# Fitting a nanobody to a phytoplasma DUF2963 domain

An exposed β-sheet poses a chemical problem: its aromatic and aliphatic side chains offer surface to bury, but among them lie charged groups that are costly to strip of water. Such was the site on this target, a DUF2963 domain-containing protein from Strawberry lethal yellows phytoplasma.

Target sequence, possibly a single domain: MNYQKTFYYLDGKTKRFVVEYYPDGKLNKATWFHKDGKTINCIIEYNPKTGKKTKYTKYNPDGTVFNEIYYNPNGSIKTTKKILIIHKKTYPK

Starting nanobody: EVQLVESGGGLVQAGESLRLSCAASGSIFDFEAVGWYRQPPGKQREGVAAISMFGDPTYAESVKGRFAISKANAKNTVYLQMNSLRPEDTAVYYCKVVYRYKEYWGQGTQVTVSS

Co-folded model of the target and the binder:
Amino acid sequence: MNYQKTFYYLDGKTKRFVVEYYPDGKLNKATWFHKDGKTINCIIEYNPKTGKKTKYTKYNPDGTVFNEIYYNPNGSIKTTKKILIIHKKTYPK
Amino acid sequence: EVQLVESGGGLVQAGESLRLSCAASGSIFDFEAVGWYRQPPGKQREGVAAISMFGDPTYAESVKGRFAISKANAKNTVYLQMNSLRPEDTAVYYCKVVYRYKEYWGQGTQVTVSS
Repeated sequence: MNYQKTFYYLDGKTKRFVVEYYPDGKLNKATWFHKDGKTINCIIEYNPKTGKKTKYTKYNPDGTVFNEIYYNPNGSIKTTKKILIIHKKTYPK
Repeated sequence: EVQLVESGGGLVQAGESLRLSCAASGSIFDFEAVGWYRQPPGKQREGVAAISMFGDPTYAESVKGRFAISKANAKNTVYLQMNSLRPEDTAVYYCKVVYRYKEYWGQGTQVTVSS
């Protein structure tokens, strides 16, 4: 039911970001890629009613979470959560 | 709805510089990406330069080191500085923005570089 649209770097071949929409066309999330078109740079989640960001997740090159940013309903930053300790929520090995 | 107006094109001699501007309706800070594309005479439109909301510019290989994309958020304007222009840079130049993951294009501005 949800659908996706892929956007490319200037070469028209390398994935830059992939957007997922709800069936009614409202934004769900966007996955942004590094220049290799394979390694995830970040994922941004959206409120379908407002179109504003709700969460930003930045990834390390190994695919583990680097940090997360949570947003207020008005679009301002609510909380930044940096993942510095690999005890309970360890990065994948 | 986003409206884009390009300006700054013209006729110049090889080796000279031009600066293109793309004025946007709405806040450029909210765009996912902005970029410049060009259509040379008799050829398909091709990518020239792009910059994302994260501020990491990319360039076509043919313009690296000569062109620089930038944005001035306070002016809702995207720029393309074109240095060391060559006859093969002759084209209609278009700005493109991605806003809320939809693409919007400007009307184009002609750049002609004589040898």

All structures and outcomes here were computed by a structure prediction model, and real binding may differ. Residues are numbered sequentially along each chain, without an antibody numbering scheme.

Initially, the binder's CDR3 lay against a hydrophobic patch around target Phe17 and Val19. CDR1 and CDR2 met target Trp32, while binder Ala50 and framework Tyr37 flanked target Leu10. Each design was made from the working design, the best so far, and compared with it.

## 1. p.Tyr101Leu

The CDR3 edit p.Tyr101Leu produced much looser predicted binding than the starting design. Binder Tyr101 had rested against target Phe7, Phe17, Val19, Leu27 and Ala30. It had also contacted and hydrogen-bonded to target Tyr46, with further hydrogen bonds to Trp32 and, through its backbone, Tyr21. With leucine, the binder could not be placed reliably. A shorter, branched side chain may have been unable to span this patch.

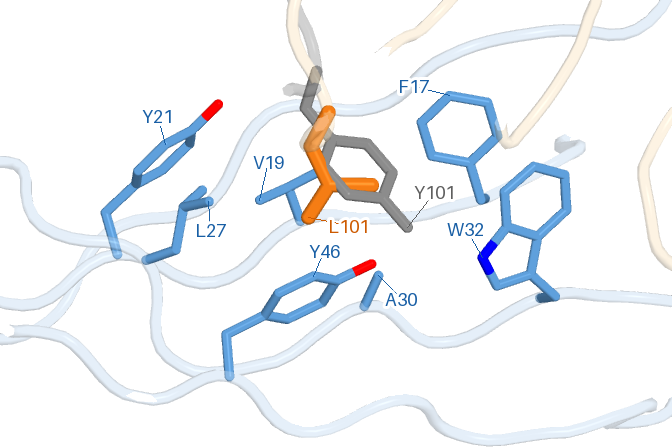
The edit p.Tyr101Leu near target Phe17, Val19 and Tyr46, with the old side chain gray, the new one orange and target residues blue. The close-ups each come from a single predicted structure, whose polar contacts are dashed; the discussion ignores those that don't recur across predictions.

## 2. p.Thr58Asp

Predicted affinity following p.Thr58Asp in CDR2 was maintained. Binder Thr58 had only grazed target Leu10 and Lys35, whereas aspartate settled against Leu10 and hydrogen-bonded to its backbone. An exposed hydrogen bond often merely replaces one to water, which could explain the lack of gain. The edit was not kept.

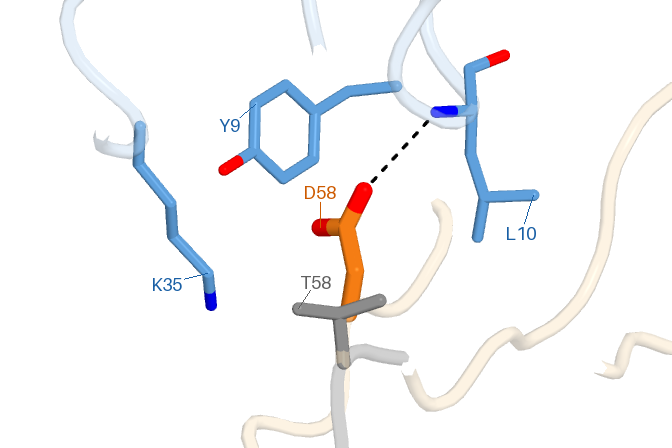
The edit p.Thr58Asp beside target Tyr9, Leu10 and Lys35.

## 3. p.Ala50Tyr/p.Tyr59Lys/p.Arg100Phe

With p.Ala50Tyr/p.Tyr59Lys/p.Arg100Phe, predicted binding went down. In CDR2, binder Tyr50 extended alanine's contact with target Leu10 to Tyr9 and Arg16, while Lys59 remained marginal to Leu10. In CDR3, Phe100 brushed target Gly51, as arginine had, and also Leu27. These contacts did not explain the loss, and all three edits were dropped.

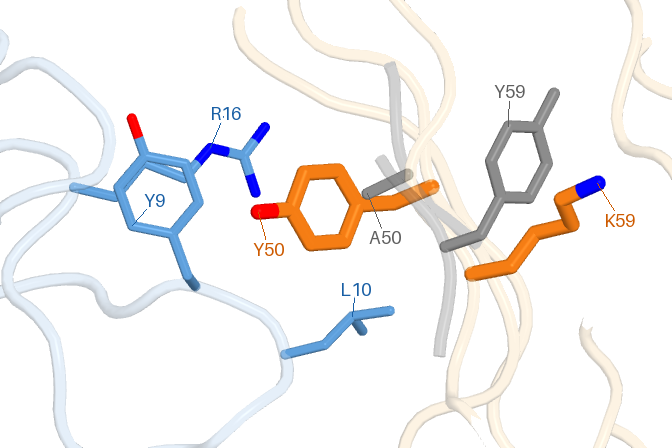
The edits p.Ala50Tyr/p.Tyr59Lys with target Tyr9, Leu10 and Arg16.

## 4. p.Glu32Thr

The CDR1 edit p.Glu32Thr gave looser modelled binding than the working design. Binder Thr32 retained glutamate's contact with target Trp32 and added Phe17, but binder Val98 lost its own contact with Phe17. A short side chain branched near the backbone perhaps fitted this junction between loops less well than a flexible one. Glutamate stayed.

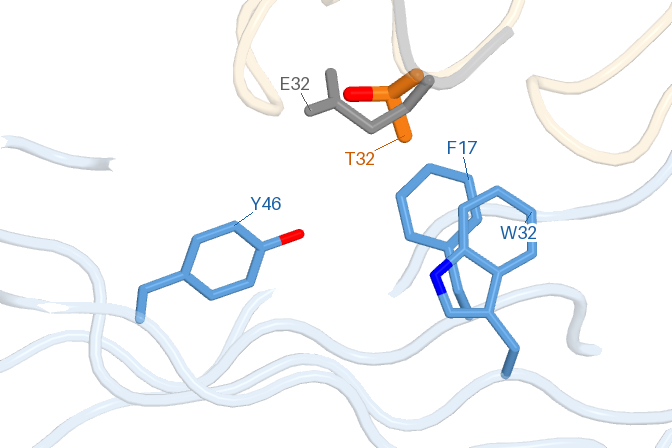
The edit p.Glu32Thr among target Phe17, Trp32 and Tyr46.

## 5. p.Tyr101Ile

Expected affinity following p.Tyr101Ile decreased sharply, and the edit was discarded. No dependable binding arrangement emerged to replace the one in which binder Tyr101 stretched across target Phe17, Val19 and Tyr46. Isoleucine, like leucine, is strongly hydrophobic, so hydrophobicity without suitable reach or shape seemed insufficient.

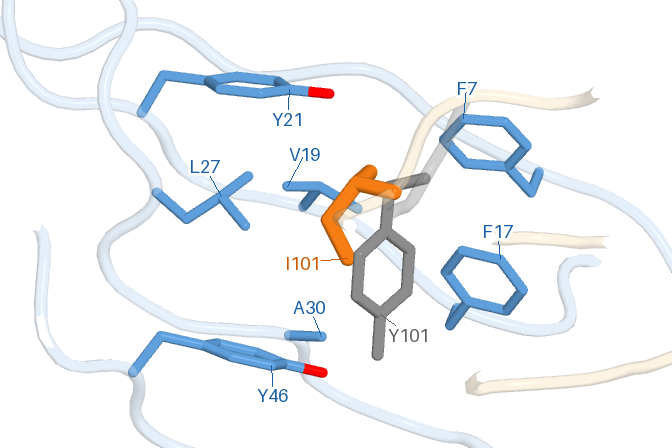
The edit p.Tyr101Ile with target Phe7, Phe17, Val19 and Tyr46.

## 6. p.Ser52Trp

With p.Ser52Trp in CDR2, predicted binding went up. Binder Ser52 had touched target Trp32; the much larger indole reached target Tyr9 and Arg16. Nearby, binder Glu32 gained contact with target Phe17 and the backbone of binder Phe54 hydrogen-bonded to Arg16, although binder Tyr101 lost its hydrogen bond to Trp32.

An indole can lie favorably against both an aromatic ring and an arginine, so the added burial plausibly accounted for the gain. This became the working design.

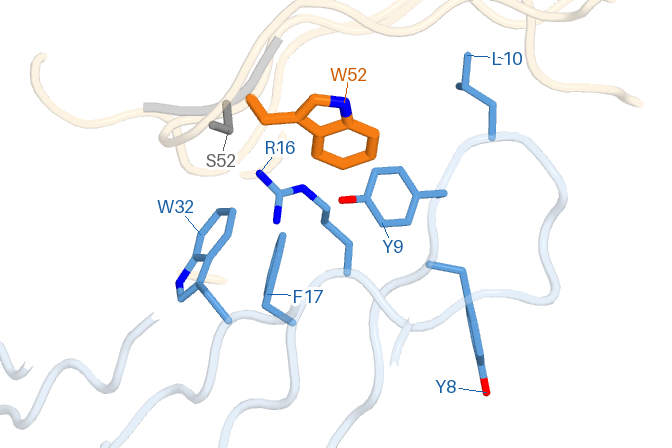
The edit p.Ser52Trp with target Tyr9, Arg16 and Trp32.

## 7. p.Thr58Gln/p.Tyr101Asn

The pair p.Thr58Gln/p.Tyr101Asn produced far looser predicted binding and was dropped. Binder Gln58 added contact and a backbone hydrogen bond with target Leu10 to threonine's contact with Tyr9. However, the binder shifted: Asn101 left the hydrophobic patch for target Tyr3, Lys5 and Tyr21, and binder Glu32 exchanged target Phe17 and Trp32 for Phe7 and Tyr21. The small, polar asparagine was the likelier cause, though it was not tested alone.

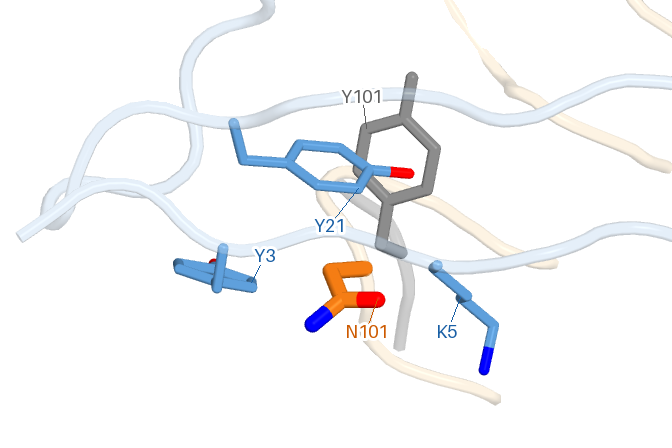
The edit p.Tyr101Asn near target Tyr3, Lys5 and Tyr21, with the old binder superimposed on the new pose.

## 8. p.Phe54Trp/p.Gly55Asn/p.Tyr59Phe

Computed affinity following p.Phe54Trp/p.Gly55Asn/p.Tyr59Phe, all in CDR2, was essentially unchanged. Binder Trp54 kept target Trp32 and Cys42 but lost Ile44, Tyr56 and the backbone hydrogen bond to Arg16. Binder Asn55 made no lasting contact, and Phe59 stayed peripheral. Meanwhile, binder Met53 reached target Ile44, binder Asp56 formed a salt bridge with Arg16, and binder Tyr101 regained its hydrogen bond to Trp32. Gains and losses may have cancelled; no edit was retained.

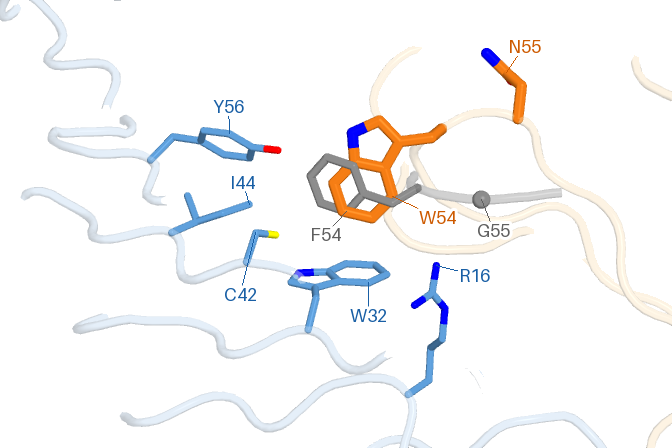
The edits p.Phe54Trp/p.Gly55Asn with target Arg16, Trp32, Cys42, Ile44 and Tyr56.

## 9. p.Phe54Leu/p.Tyr101Phe

With p.Phe54Leu/p.Tyr101Phe, modelled binding went up. Binder Leu54 kept target Trp32 and the backbone hydrogen bond to Arg16, giving up Cys42, Ile44 and Tyr56. Binder Phe101 lacked the hydroxyl that had bonded to target Tyr46, but preserved the ring's contacts and added Phe7.

That hydrogen bond thus appeared dispensable when the patch remained covered. Neither edit could be credited separately, and both entered the working design.

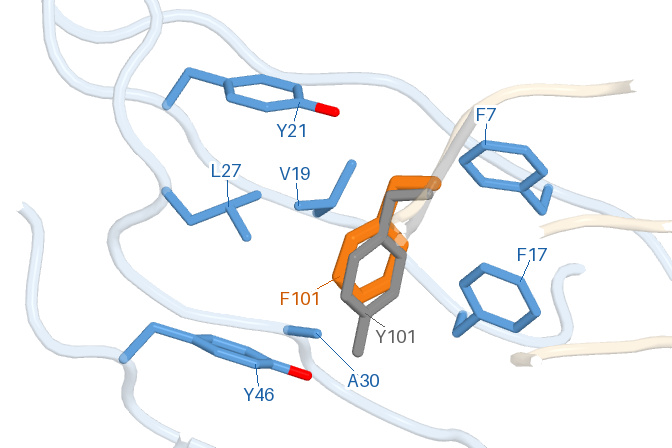
The edit p.Tyr101Phe among target Phe7, Phe17, Val19, Leu27, Ala30 and Tyr46.

## 10. p.Glu32Thr/p.Thr58Asn/p.Arg100Lys

The combination p.Glu32Thr/p.Thr58Asn/p.Arg100Lys produced much looser expected binding and was set aside. Binder Glu32 had contacted target Phe17 and Trp32, Thr58 had contacted target Tyr9, and Arg100 had lacked a stable partner. Afterwards, the binder's position was too uncertain to interpret. Threonine at 32 had been unfavorable alone and probably contributed, but the other edits could not be excluded.

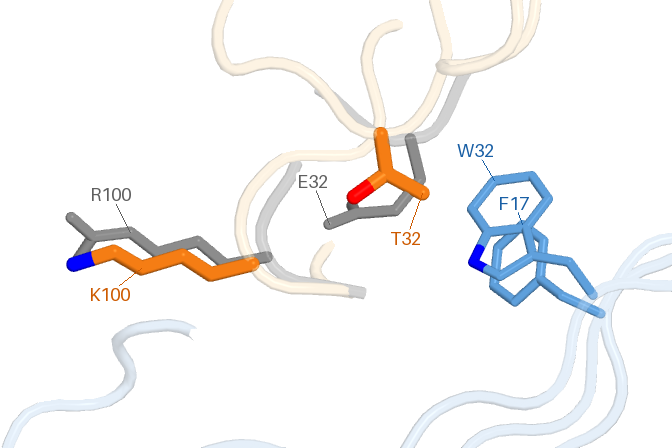
The edits p.Glu32Thr/p.Arg100Lys with target Phe17 and Trp32.

## 11. p.Ala33Leu/p.Pro57Ile/p.Thr58Glu

Predicted affinity following p.Ala33Leu/p.Pro57Ile/p.Thr58Glu increased. Binder positions 33, in CDR1, and 57, in CDR2, had no persistent target contact before or after. Binder Glu58 kept target Tyr9, added Leu10 and hydrogen-bonded to the Leu10 backbone. Binder Asp56 gained a salt bridge with target Arg16, and Leu54 gained target Cys42 while losing its backbone bond to Arg16. Binder Phe101 lost target Phe7.

The benefit could have come from the new contacts or indirectly from altered loop shape. All three edits were carried forward.

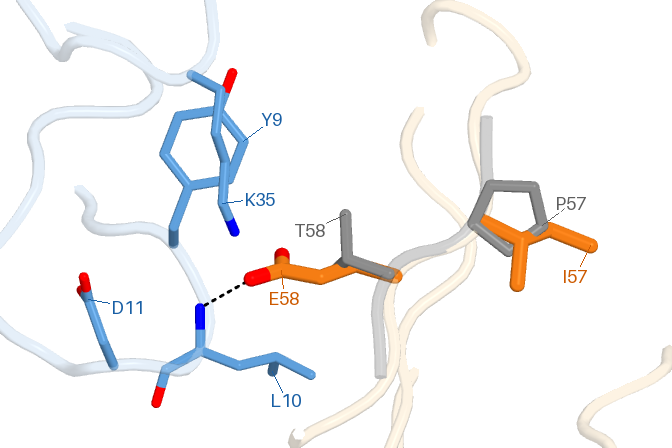
The edits p.Pro57Ile/p.Thr58Glu beside target Tyr9, Leu10, Asp11 and Lys35.

## 12. p.Glu58Thr/p.Tyr59Ile

With p.Glu58Thr/p.Tyr59Ile, predicted binding stayed put. Restoring binder Thr58 removed the contact and hydrogen bond with target Leu10, leaving Tyr9, while Ile59 only skimmed Leu10, as tyrosine had. This argued against glutamate alone explaining the previous gain. The working design was unchanged.

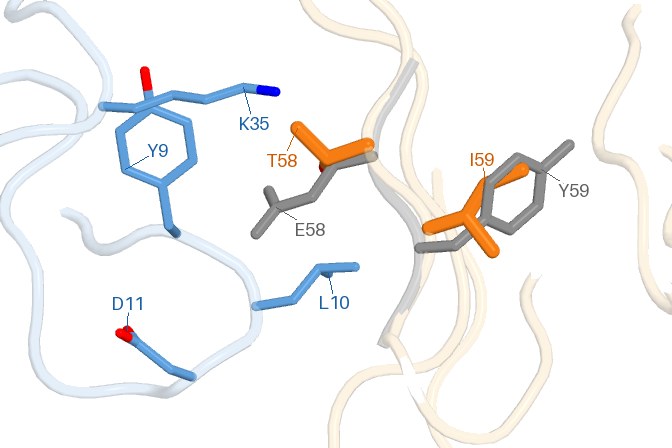
The edits p.Glu58Thr/p.Tyr59Ile near target Tyr9, Leu10, Asp11 and Lys35.

## 13. p.Glu32Gln/p.Glu58Asp

The pair p.Glu32Gln/p.Glu58Asp produced equivalent computed binding and was not adopted. Binder Gln32 preserved the contacts with target Phe17 and Trp32, suggesting that shape mattered more than charge there. Binder Asp58 traded glutamate's interactions with target Tyr9 and Leu10 for a salt bridge with Lys35, so this position apparently had interchangeable partners.

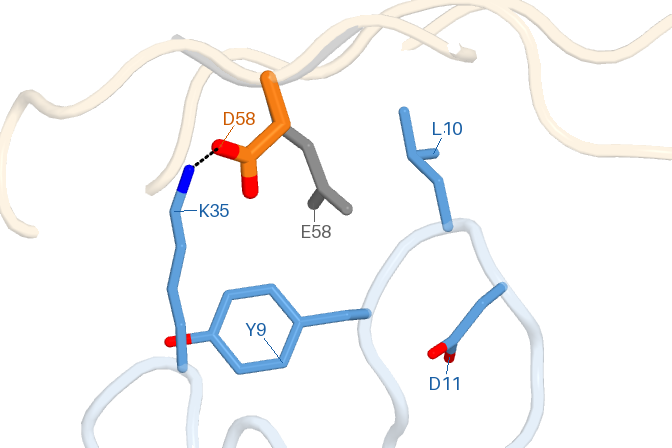
The edit p.Glu58Asp with target Tyr9, Leu10, Asp11 and Lys35.

## 14. p.Glu32Leu/p.Leu54Phe/p.Phe101Arg

Modelled affinity following p.Glu32Leu/p.Leu54Phe/p.Phe101Arg decreased steeply. The binder moved, with Arg101 abandoning the hydrophobic patch for target Tyr3, Tyr21, Gly25 and a hydrogen bond to the Pro23 backbone. Binder Leu32 met target Phe7 instead of Phe17 and Trp32, and Phe54 kept Trp32 but swapped Cys42 for Ile44. Despite new polar interactions, binder Trp52 lost target Tyr9 and Glu103 lost target Phe7.

The cost of burying arginine's charge may have driven the move, although the other edits confounded that reading. None was kept.

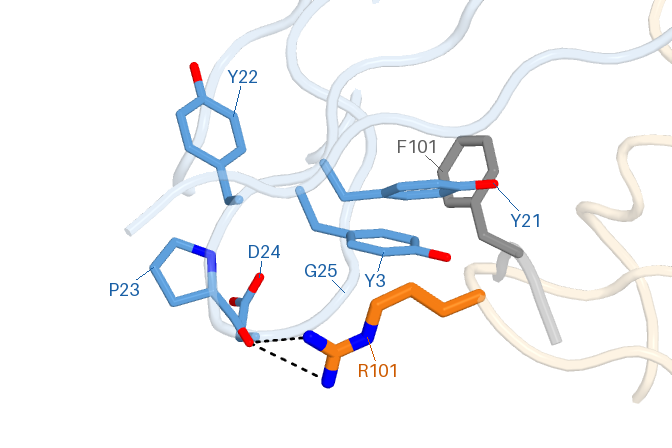
The edit p.Phe101Arg near target Tyr3, Tyr21, Pro23 and Gly25, with the old binder overlaid on the new pose.

## 15. p.Ala50Gly/p.Phe101Met

With p.Ala50Gly/p.Phe101Met, expected binding held level. Binder Gly50, lacking alanine's methyl group, largely lost touch with target Leu10. Binder Met101 kept target Phe17, Val19, Leu27 and Tyr46, losing Ala30. A ring was therefore not essential in this background: methionine's long, flexible chain perhaps reached where leucine and isoleucine had not. Neither edit was carried forward.

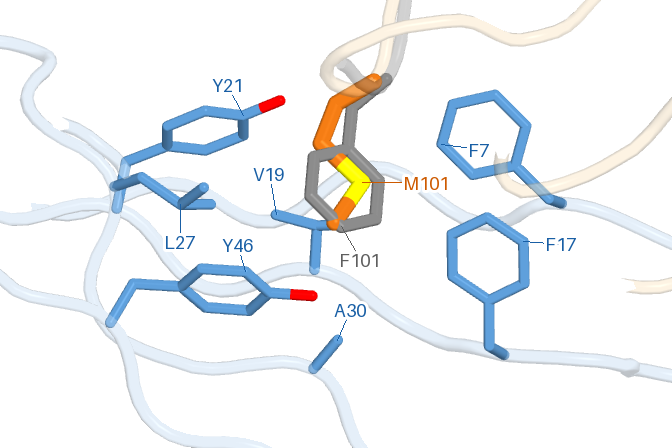
The edit p.Phe101Met among target Phe17, Val19, Leu27, Ala30 and Tyr46.

## 16. p.Tyr59Arg/p.Phe101Tyr

The pair p.Tyr59Arg/p.Phe101Tyr gave predicted binding comparable to the working design, which stayed in place. Binder Arg59 remained at the fringe of target Leu10. Binder Tyr101 covered the same patch as phenylalanine and restored the hydrogen bond to target Tyr46. The hydroxyl again seemed optional, its bond perhaps just repaying the cost of leaving water.

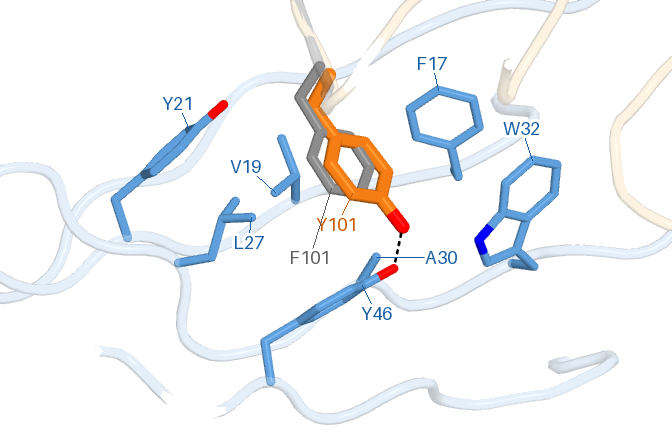
The edit p.Phe101Tyr with target Phe17, Val19, Trp32 and Tyr46.

## 17. p.Leu54Glu/p.Glu58Leu/p.Phe101Trp

Predicted affinity following p.Leu54Glu/p.Glu58Leu/p.Phe101Trp fell substantially, and the edits were dropped. Binder Glu54 kept target Trp32 but exchanged Cys42 for Tyr56, to which it hydrogen-bonded. Binder Leu58 retained target Tyr9 and Leu10 without the hydrogen bond. Binder Trp101 covered the patch, adding target Phe7 and hydrogen bonds to Tyr21 and Tyr46.

Elsewhere, binder Met53 gained target Phe17 and Ile44, but Glu32 lost target Phe17 and Trp32, and Ala50 lost target Leu10. The bulky indole may have displaced its neighbors, or the charge at 54 may have suited its nonpolar surroundings poorly.

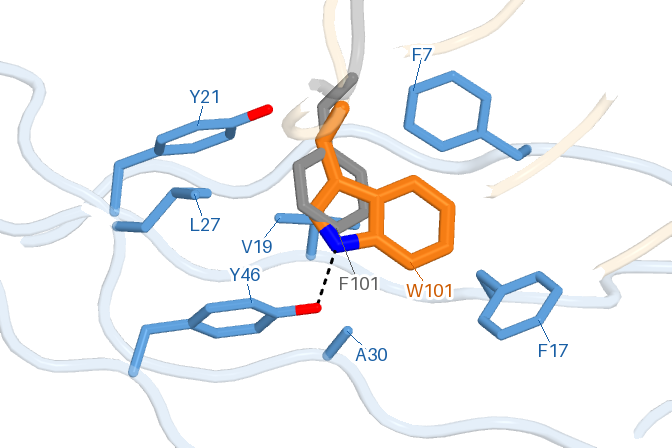
The edit p.Phe101Trp among target Phe7, Phe17, Tyr21 and Tyr46.

## 18. p.Tyr59Met/p.Glu103Asp

With p.Tyr59Met/p.Glu103Asp, computed binding stayed about the same. Binder Met59 only brushed target Leu10. In CDR3, the shorter Asp103 lost glutamate's salt bridge with target Lys5 and most of its contact with Phe7, while binder Phe101 regained Phe7. Either that compensated or the salt bridge contributed little. The edits were not retained.

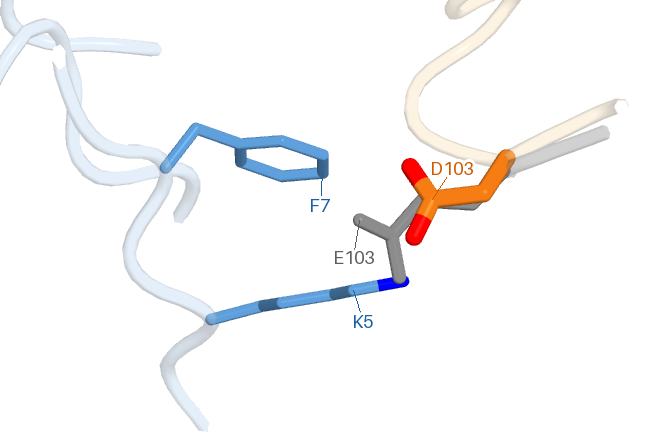
The edit p.Glu103Asp beside target Lys5 and Phe7.

## What the predictions favored

The best overall was design 11, carrying p.Ala33Leu/p.Ser52Trp/p.Phe54Leu/p.Pro57Ile/p.Thr58Glu/p.Tyr101Phe. Its predicted binding was far stronger than that of the start, and its interface was modelled with confidence.

Final nanobody: EVQLVESGGGLVQAGESLRLSCAASGSIFDFELVGWYRQPPGKQREGVAAIWMLGDIEYAESVKGRFAISKANAKNTVYLQMNSLRPEDTAVYYCKVVYRFKEYWGQGTQVTVSS

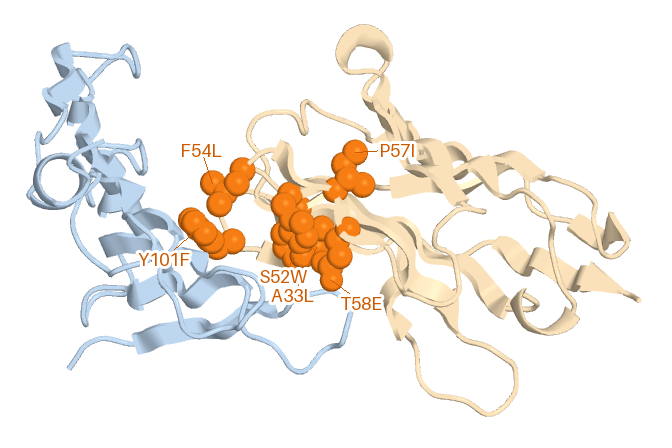
The final complex, with the target pale blue, the binder pale orange and side chains differing from the start as orange spheres.

The predictions favored two main anchors. Binder position 101 needed a hydrophobic side chain able to span target Phe17, Val19, Leu27 and Tyr46: phenylalanine, tyrosine or, in one combination, methionine. Position 52 benefited from tryptophan against target Tyr9, Arg16 and Trp32, the only gain isolated to a single edit.

Around target Trp32, the models favored glutamate or glutamine at binder position 32 and hydrophobic side chains at 53 and 54. Binder Tyr37 and Ala50 covered target Leu10, and Val98 covered target Phe7. Salt bridges joined binder Asp56 to target Arg16 and binder Glu103 to target Lys5, but neither was shown to be necessary. Binder positions 58 and 59 tolerated variety, while Leu33 and Ile57 had no demonstrated individual role.

The predictions argued against leucine or isoleucine at binder position 101 and threonine at 32. Asparagine, arginine and tryptophan at 101 were also suspect, though tried only alongside other edits. Above all, they favored well-fitted cover of the target's hydrophobic surface over extra polar bonds at its edge.